Q: What surface does this binder cover on its target, a putative tRNA (cytidine(34)-2'-O)-methyltransferase?

Target: MGLTVVLIEPKIPPNTGNIARLCAATDTSLHLIEPLGFSLDDDELSRAGLDYWDAVDLWVHPSWKEFREAISRERCLYFSAHGRRSYWEAPYRENSVLVFGNETDGLPLRIREKHPERVFRIPMRPAVRSLNLATAVAVVLYEAIRQLGWDLDEEARVWDQISRGKVKC

Starting binder: SEERRRRRREGRRQRRRQIRLLAVYLEIIEALLEEAEETGGDEIFIRVARRWKERFERRLERYIKQMARDAREDRRNQ

Here is the predicted structure of the unmutated complex.
């Protein structure tokens, strides 16, 4: 139970950093598929420090194949400008895996062609061909949360009580 | 490849820290739920706190399974 965001071969550290914060804010697991265009030890990501690493459920995988072998096909939803249907129409479930490409190449063609019925797009006016990766993730993730009926204000109030529970000791 | 091994060791240390943290939060959540249920407490709190408990239990389970897999790989490489 819980959403997962997958970034395939992300290239730009600030985008991944913003997505990690977004995942922490929504208790979403973040999975990165190597090769990365940056080091996880570098200042741009590690500046979040202890709170960043304690707040996000982060996993790094050597390949898409290794990741995909552990996940049922029905959980994976893919997002690309080449999708046939709107991201509004994706069949979001509480355990959905939301898969995104990288800033340079988008979603790999092999993946787009293998599962075309599970590839969705964010509609845009013709003047714009794509969104920044972090923006696209935010739009899709919050639509999934909206369709699932999760009330993040209720979640936050309860989390505050849980995280402050050690004060009573 | 040495850097890859170093990243694996760092990842394992982080997962062990997270296991300890999750165990603490689960203990707190269980105590808070028990108190709320005994006092006829806030139904929203109970529902949402149970959801947090389930998320943390599943995450803890995933981390424990990964540690067991890592241990088997280490024995095989000896």

A: Its two helices lie across a strand, neighbouring loops and a helix near the target's C-terminus, where exposed hydrophobic side chains sit among acidic ones. Every structure and outcome here is computed, and none is a laboratory measurement.

Q: Is Glu10Gln/Val48Asn/Arg59Phe predicted to make a better binder?

A: No, a worse one, with no reliable placement on the target. Originally, Glu10 sits near the target's like-charged Asp41, Val48 rests against its Val158, and Arg59 pairs with its Asp27 and Asp57. Losing hydrophobic contact and salt bridges together may be too costly.

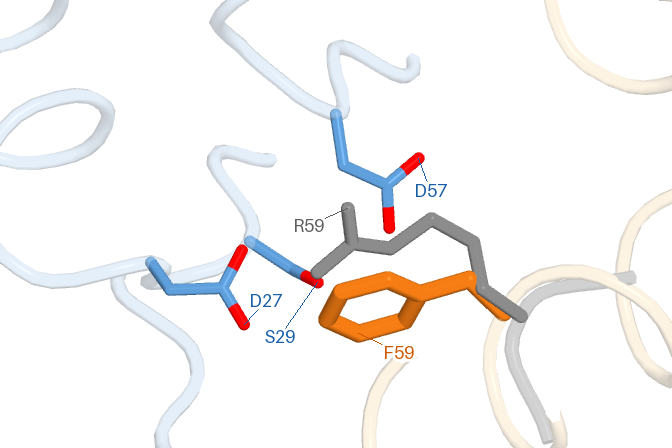
Arg59Phe, overlaid on the earlier pose, near target Asp27, Ser29 and Asp57, with old side chains gray, new ones orange and target residues blue. These views use one predicted model apiece and draw its polar contacts as dashes; the text goes by what most predictions agree on, which may be fewer bonds.

Q: Up, down or flat: predicted binding after Arg7Asn/Gln14Ile?

A: Up, so this mutant becomes the incumbent. Position 7 trades a salt bridge with target Glu34 for hydrogen bonds to Ser39 and the Leu40 backbone. Position 14 trades a hydrogen bond to the target's Trp53 backbone for nonpolar contact with that residue. Either swap could be responsible.

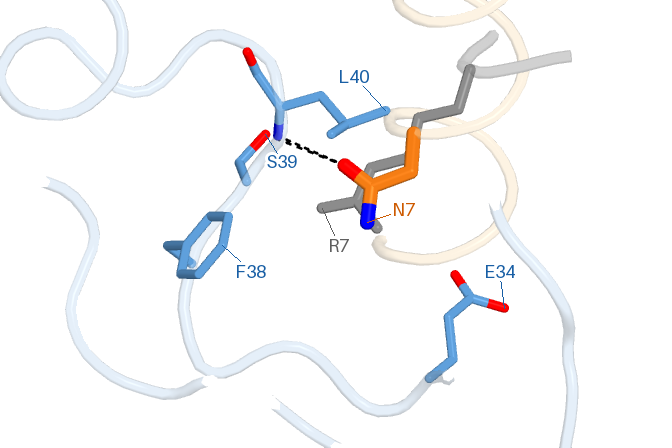
Arg7Asn beside target Glu34, Phe38, Ser39 and Leu40.

Q: Would I regret ordering Arg58Tyr/Arg62Leu?

A: Probably; predicted binding gets worse. Tyr58 gains fuller contact with target Met1 and a hydrogen bond to target Arg75. Leu62 stays against target Trp59 but cannot pair with Asp57, and the binder's Arg6 loses target Asp41. The lost salt bridges may outweigh the gains.

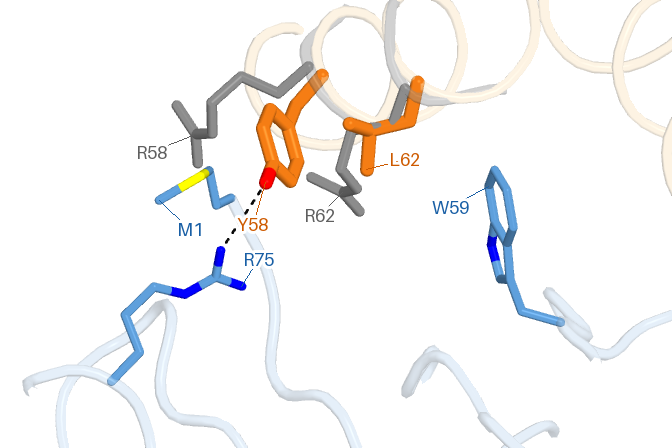
Arg58Tyr/Arg62Leu near target Met1, Trp59 and Arg75, with the old binder overlaid on the new pose.

Q: Does Asn7Met/Phe45Glu/Arg55Asn enhance modelled binding?

A: No, it reduces it sharply, leaving no trustworthy pose. The swaps remove Asn7's hydrogen bonds, Phe45's contact with target Val158 and Gln161, and Arg55's salt bridges to target Asp27 and Glu155. Glutamate seems ill-suited to that partly hydrophobic patch, but no swap can be singled out.

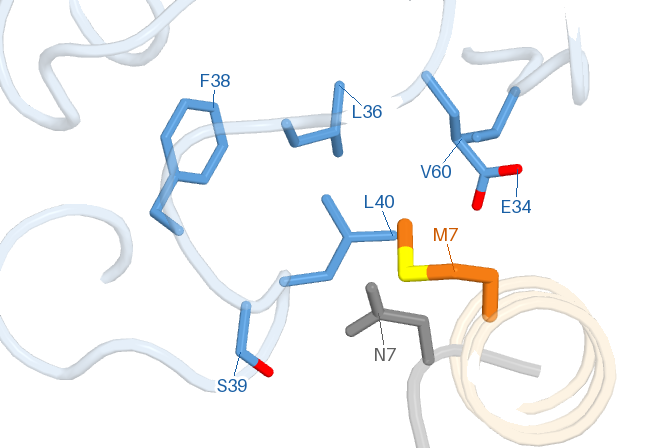
Asn7Met with target Glu34, Phe38, Ser39 and Leu40.

Q: Say whether Tyr25Gln/Arg62Ala raises predicted binding.

A: It does, and both swaps stay. Gln25 keeps target Trp159 but lets go of Ile162 and Lys166; Ala62 keeps target Trp59 without the Asp57 salt bridge. These contacts don't explain the gain, though evidently that bridge is dispensable.

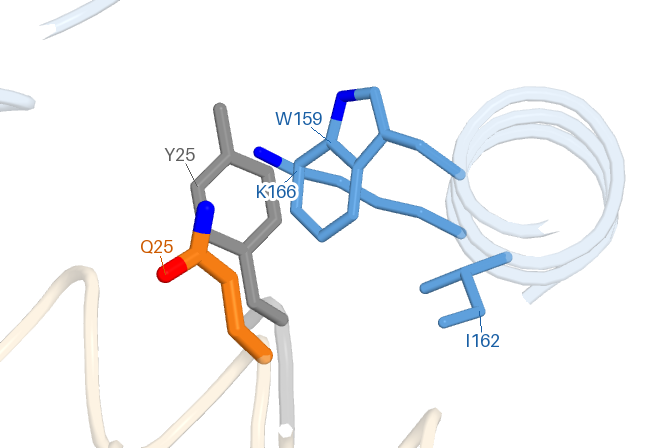
Tyr25Gln beside target Trp159, Ile162 and Lys166.

Q: Does Glu3Met show enhanced predicted affinity over the incumbent?

A: Yes, enhanced, and it carries forward. Glu3 hydrogen-bonds to the target's Ser39 backbone, whereas Met3 lies against Phe38, and the binder's Asn7 gains a bond to that residue's backbone. This lone swap suggests that a flexible hydrophobic side chain suits the aromatic patch.

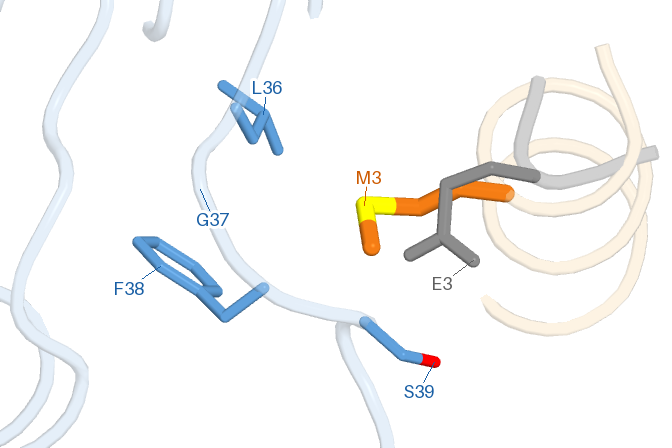
Glu3Met near target Leu36, Phe38 and Ser39.

Q: Should Glu10Gln/Arg17Met/Tyr63Asn make a better binder?

A: No, the prediction is a worse one. Gln10 removes the like-charge pairing with target Asp41, but Met17 gives up a salt bridge to target Asp54. Asn63 keeps target Trp59 while losing tyrosine's hydrogen bond to Asp57. The blame cannot be apportioned.

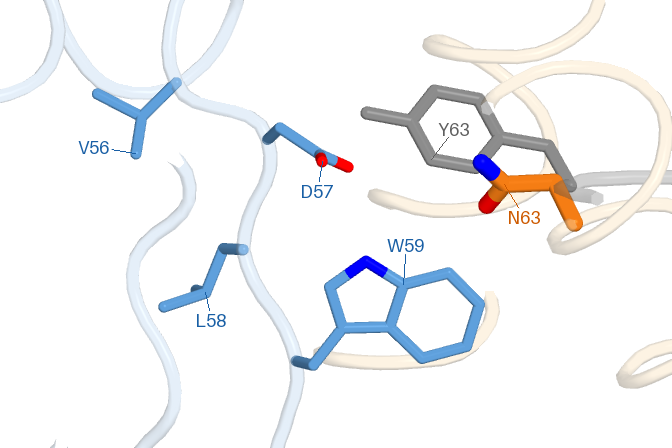
Tyr63Asn beside target Asp57, Leu58 and Trp59.

Q: Which way does computed binding go after Glu10Ile/Gly11Ile/Ile14His?

A: Up, giving a new incumbent. Ile10 lies against target Leu40 and Asp41 without glutamate's repulsive charge. Ile11 reaches target Leu58 and Val60, where glycine has no side chain to offer. His14 replaces glancing contacts with closer ones to target Trp53 and Leu58, and hydrogen-bonds to the Val56 backbone. Together they probably fill this hydrophobic surface better.

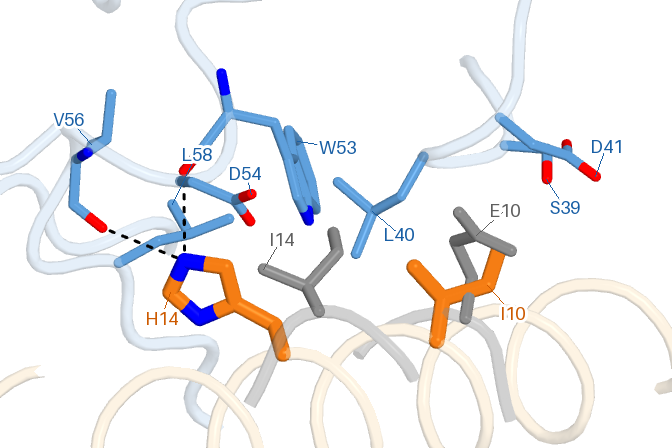
Glu10Ile and Ile14His near target Leu40, Asp41, Trp53, Val56 and Leu58.

Q: Is Tyr63Trp an order I'd regret?

A: Probably, since modelled binding worsens. Tryptophan keeps the hydrogen bond to target Asp57 and spreads across Asp57, Leu58 and Trp59, but loses tyrosine's bond to the Leu58 backbone. Broader contact brings no benefit here, and the cause is uncertain.

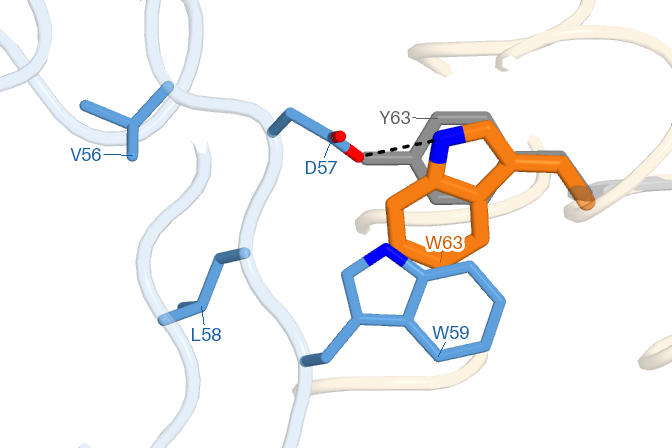
Tyr63Trp beside target Asp57, Leu58 and Trp59.

Q: Is Arg47Lys/Glu54Gln expected to enhance binding?

A: No, predicted binding is essentially unaltered, so the incumbent stands. Lys47 fails to maintain arginine's salt bridge with target Glu154, while position 54, previously without a steady partner, meets target Met1. The changes may be minor or may cancel.

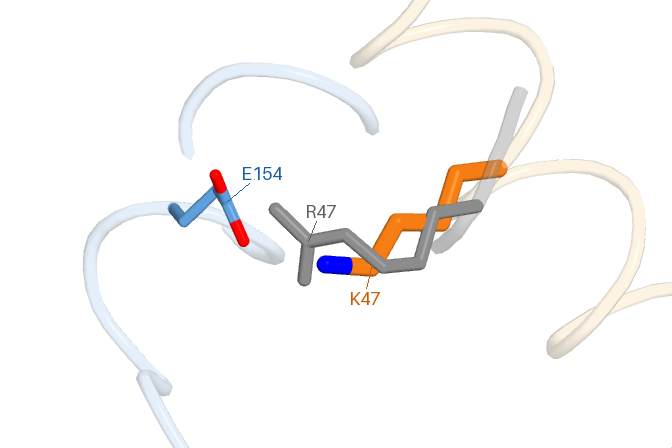
Arg47Lys near target Glu154.

Q: Tell me whether His14Trp/Gln25Tyr raises binding.

A: It doesn't; the prediction is about flat, and neither swap stays. Trp14 still touches target Leu58 and shifts its backbone hydrogen bond from Val56 to Trp53. Tyr25 adds target Lys166 to its Trp159 contact. The larger rings bring no net advantage.

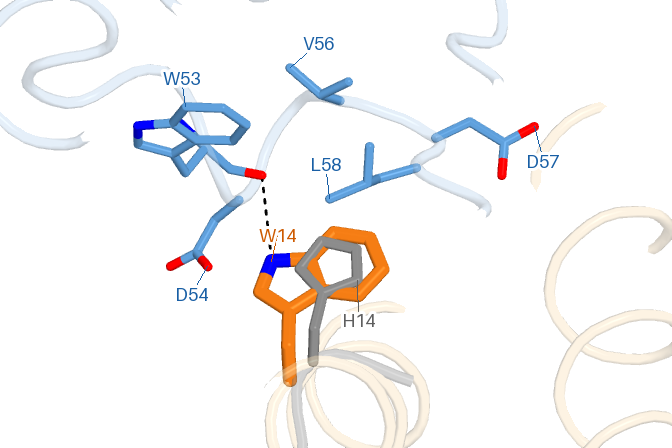
His14Trp near target Trp53, Val56 and Leu58.

Q: Does Arg6Phe/Arg55Ser surpass the incumbent's predicted affinity?

A: No, it is comparable and is set aside. Phe6 touches target Asp41 without a salt bridge, and Ser55 replaces bridges to target Asp27 and Glu155 with a hydrogen bond to Asp27. The binder's Arg51 picks up Asp27, perhaps compensating.

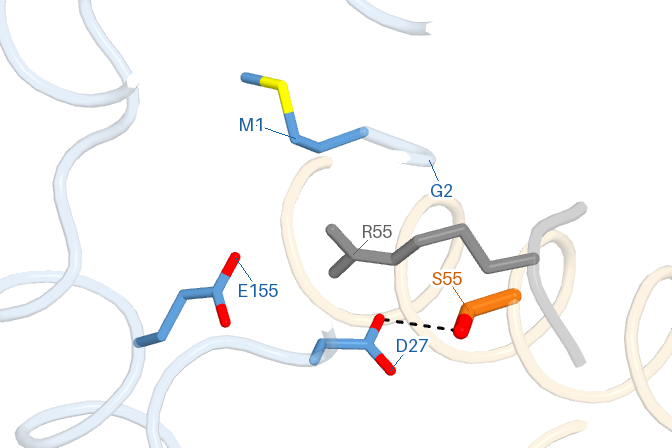
Arg55Ser near target Met1, Asp27 and Glu155.

Q: Does Asn7Gln/His14Gln make a better binder in the predictions?

A: No, a worse one. The longer Gln7 keeps the bonds to the target's Phe38 and Leu40 backbone but loses the one to Ser39. Gln14 bonds to the target's Trp53 backbone, giving up histidine's Val56 bond and ring contacts. Either change could loosen the fit.

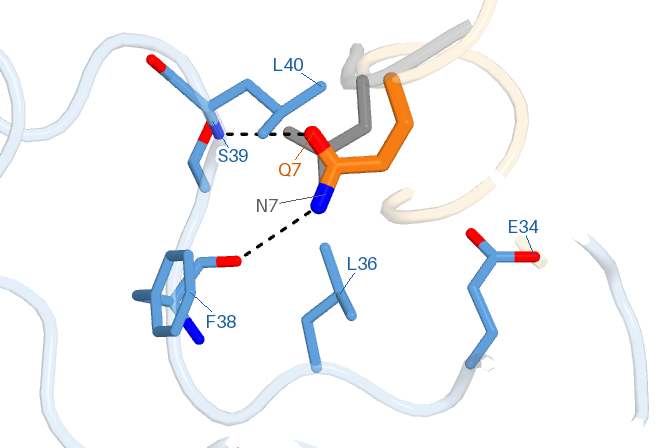
Asn7Gln beside target Phe38, Ser39 and Leu40.

Q: Up, down or flat for modelled binding with Phe56Met/Tyr63Trp?

A: Roughly flat, leaving the incumbent in place. Met56 loses phenylalanine's contact with target Trp159 and only grazes Asp27. Trp63 again keeps target Asp57 but loses the Leu58 backbone bond. The contacts don't reveal why this pair fares better than Tyr63Trp alone.

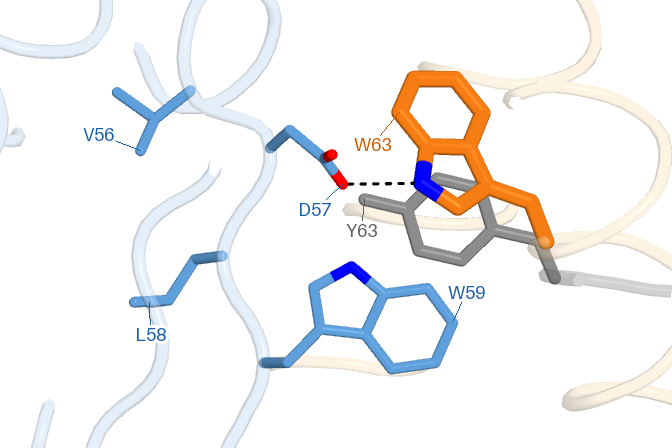
Tyr63Trp near target Val56, Asp57, Leu58 and Trp59.

Q: Would I regret ordering Trp52Phe/Tyr63Ser?

A: No, it improves predicted binding, and both swaps are kept. Trp52 touches target Asp27 and hydrogen-bonds to Glu155, whereas the smaller Phe52 settles against Glu155, Val158 and Trp159. Ser63 abandons tyrosine's hydrogen bonds and just brushes target Trp59, while the binder's Arg15 takes up Trp59 and the Leu58 backbone. Better hydrophobic seating is plausible, though neither swap is isolated.

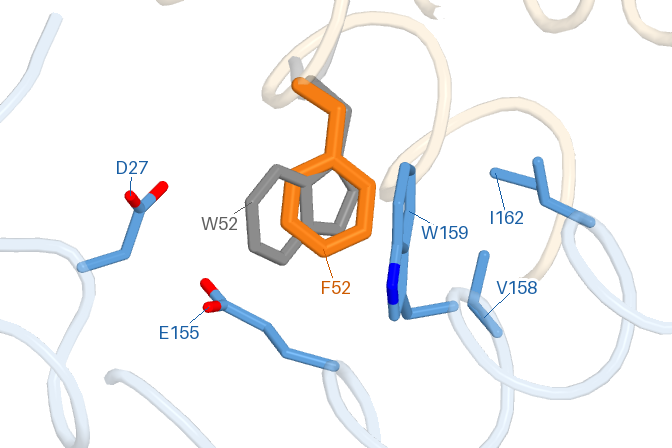
Trp52Phe near target Asp27, Glu155, Val158 and Trp159.

Q: Does Arg6Leu/Arg55Pro enhance computed binding?

A: No, it reduces it. Leu6 loses the salt bridge to target Asp41. Pro55 touches target Met1 but loses the bridges to Asp27 and Glu155. Since an earlier mutant tolerates losing both arginines, proline's tendency to disrupt helices is a likely contributor.

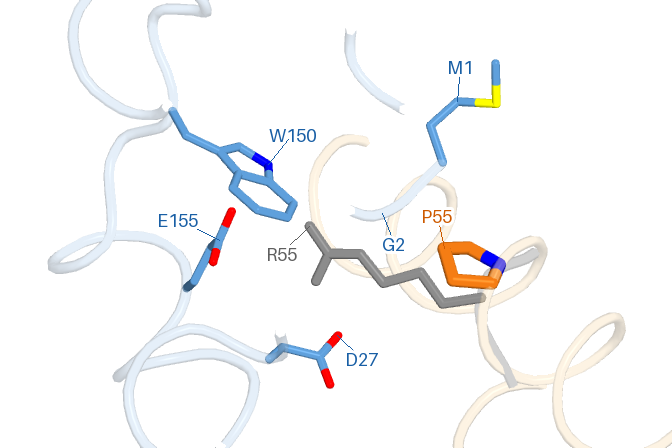
Arg55Pro near target Met1, Asp27 and Glu155.

Q: Which design is best overall?

A: The Trp52Phe/Tyr63Ser mutant, which also carries Met3, Asn7, Ile10, Ile11, His14, Gln25 and Ala62. It is predicted to bind far better than the start, with a confidently modelled interface.

Final binder: SEMRRRNRRIIRRHRRRQIRLLAVQLEIIEALLEEAEETGGDEIFIRVARRFKERFERRLEASIKQMARDAREDRRNQ

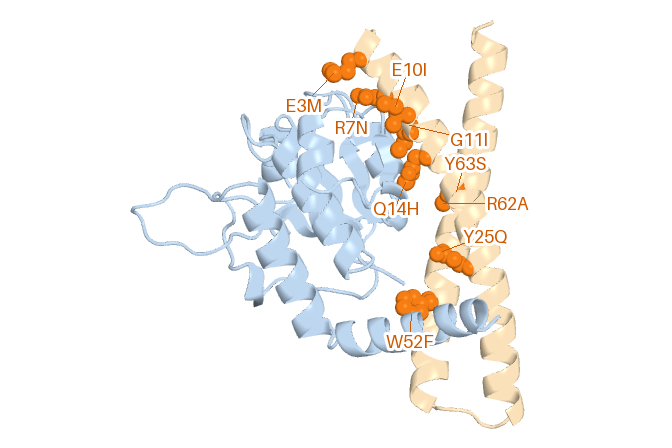
The final complex, with the target pale blue, the binder pale orange and side chains that differ from the start as orange spheres.

Q: What does this target want from a binder?

A: On the binder's first helix, the predictions favor methionine at 3 against target Phe38, and isoleucines at 10 and 11 over target Leu40, Leu58 and Val60. Asn7 and His14 supply hydrogen bonds to the target's backbone alongside them.

On the second helix, they favor hydrophobic Phe45, Val48 and Phe52 against the target helix bearing Val158, Trp159 and Ile162. Arginines at 51, 55 and 59 meet target Glu155, Asp27 and Asp57, although some salt bridges are expendable, and small residues suffice at 62 and 63.

The predictions discourage tryptophan at 63 and, more tentatively, polar replacements at 45 or 48, longer side chains at 7, and proline within the second helix. Those last cautions, like most of the preferences, rest on swaps made in combination.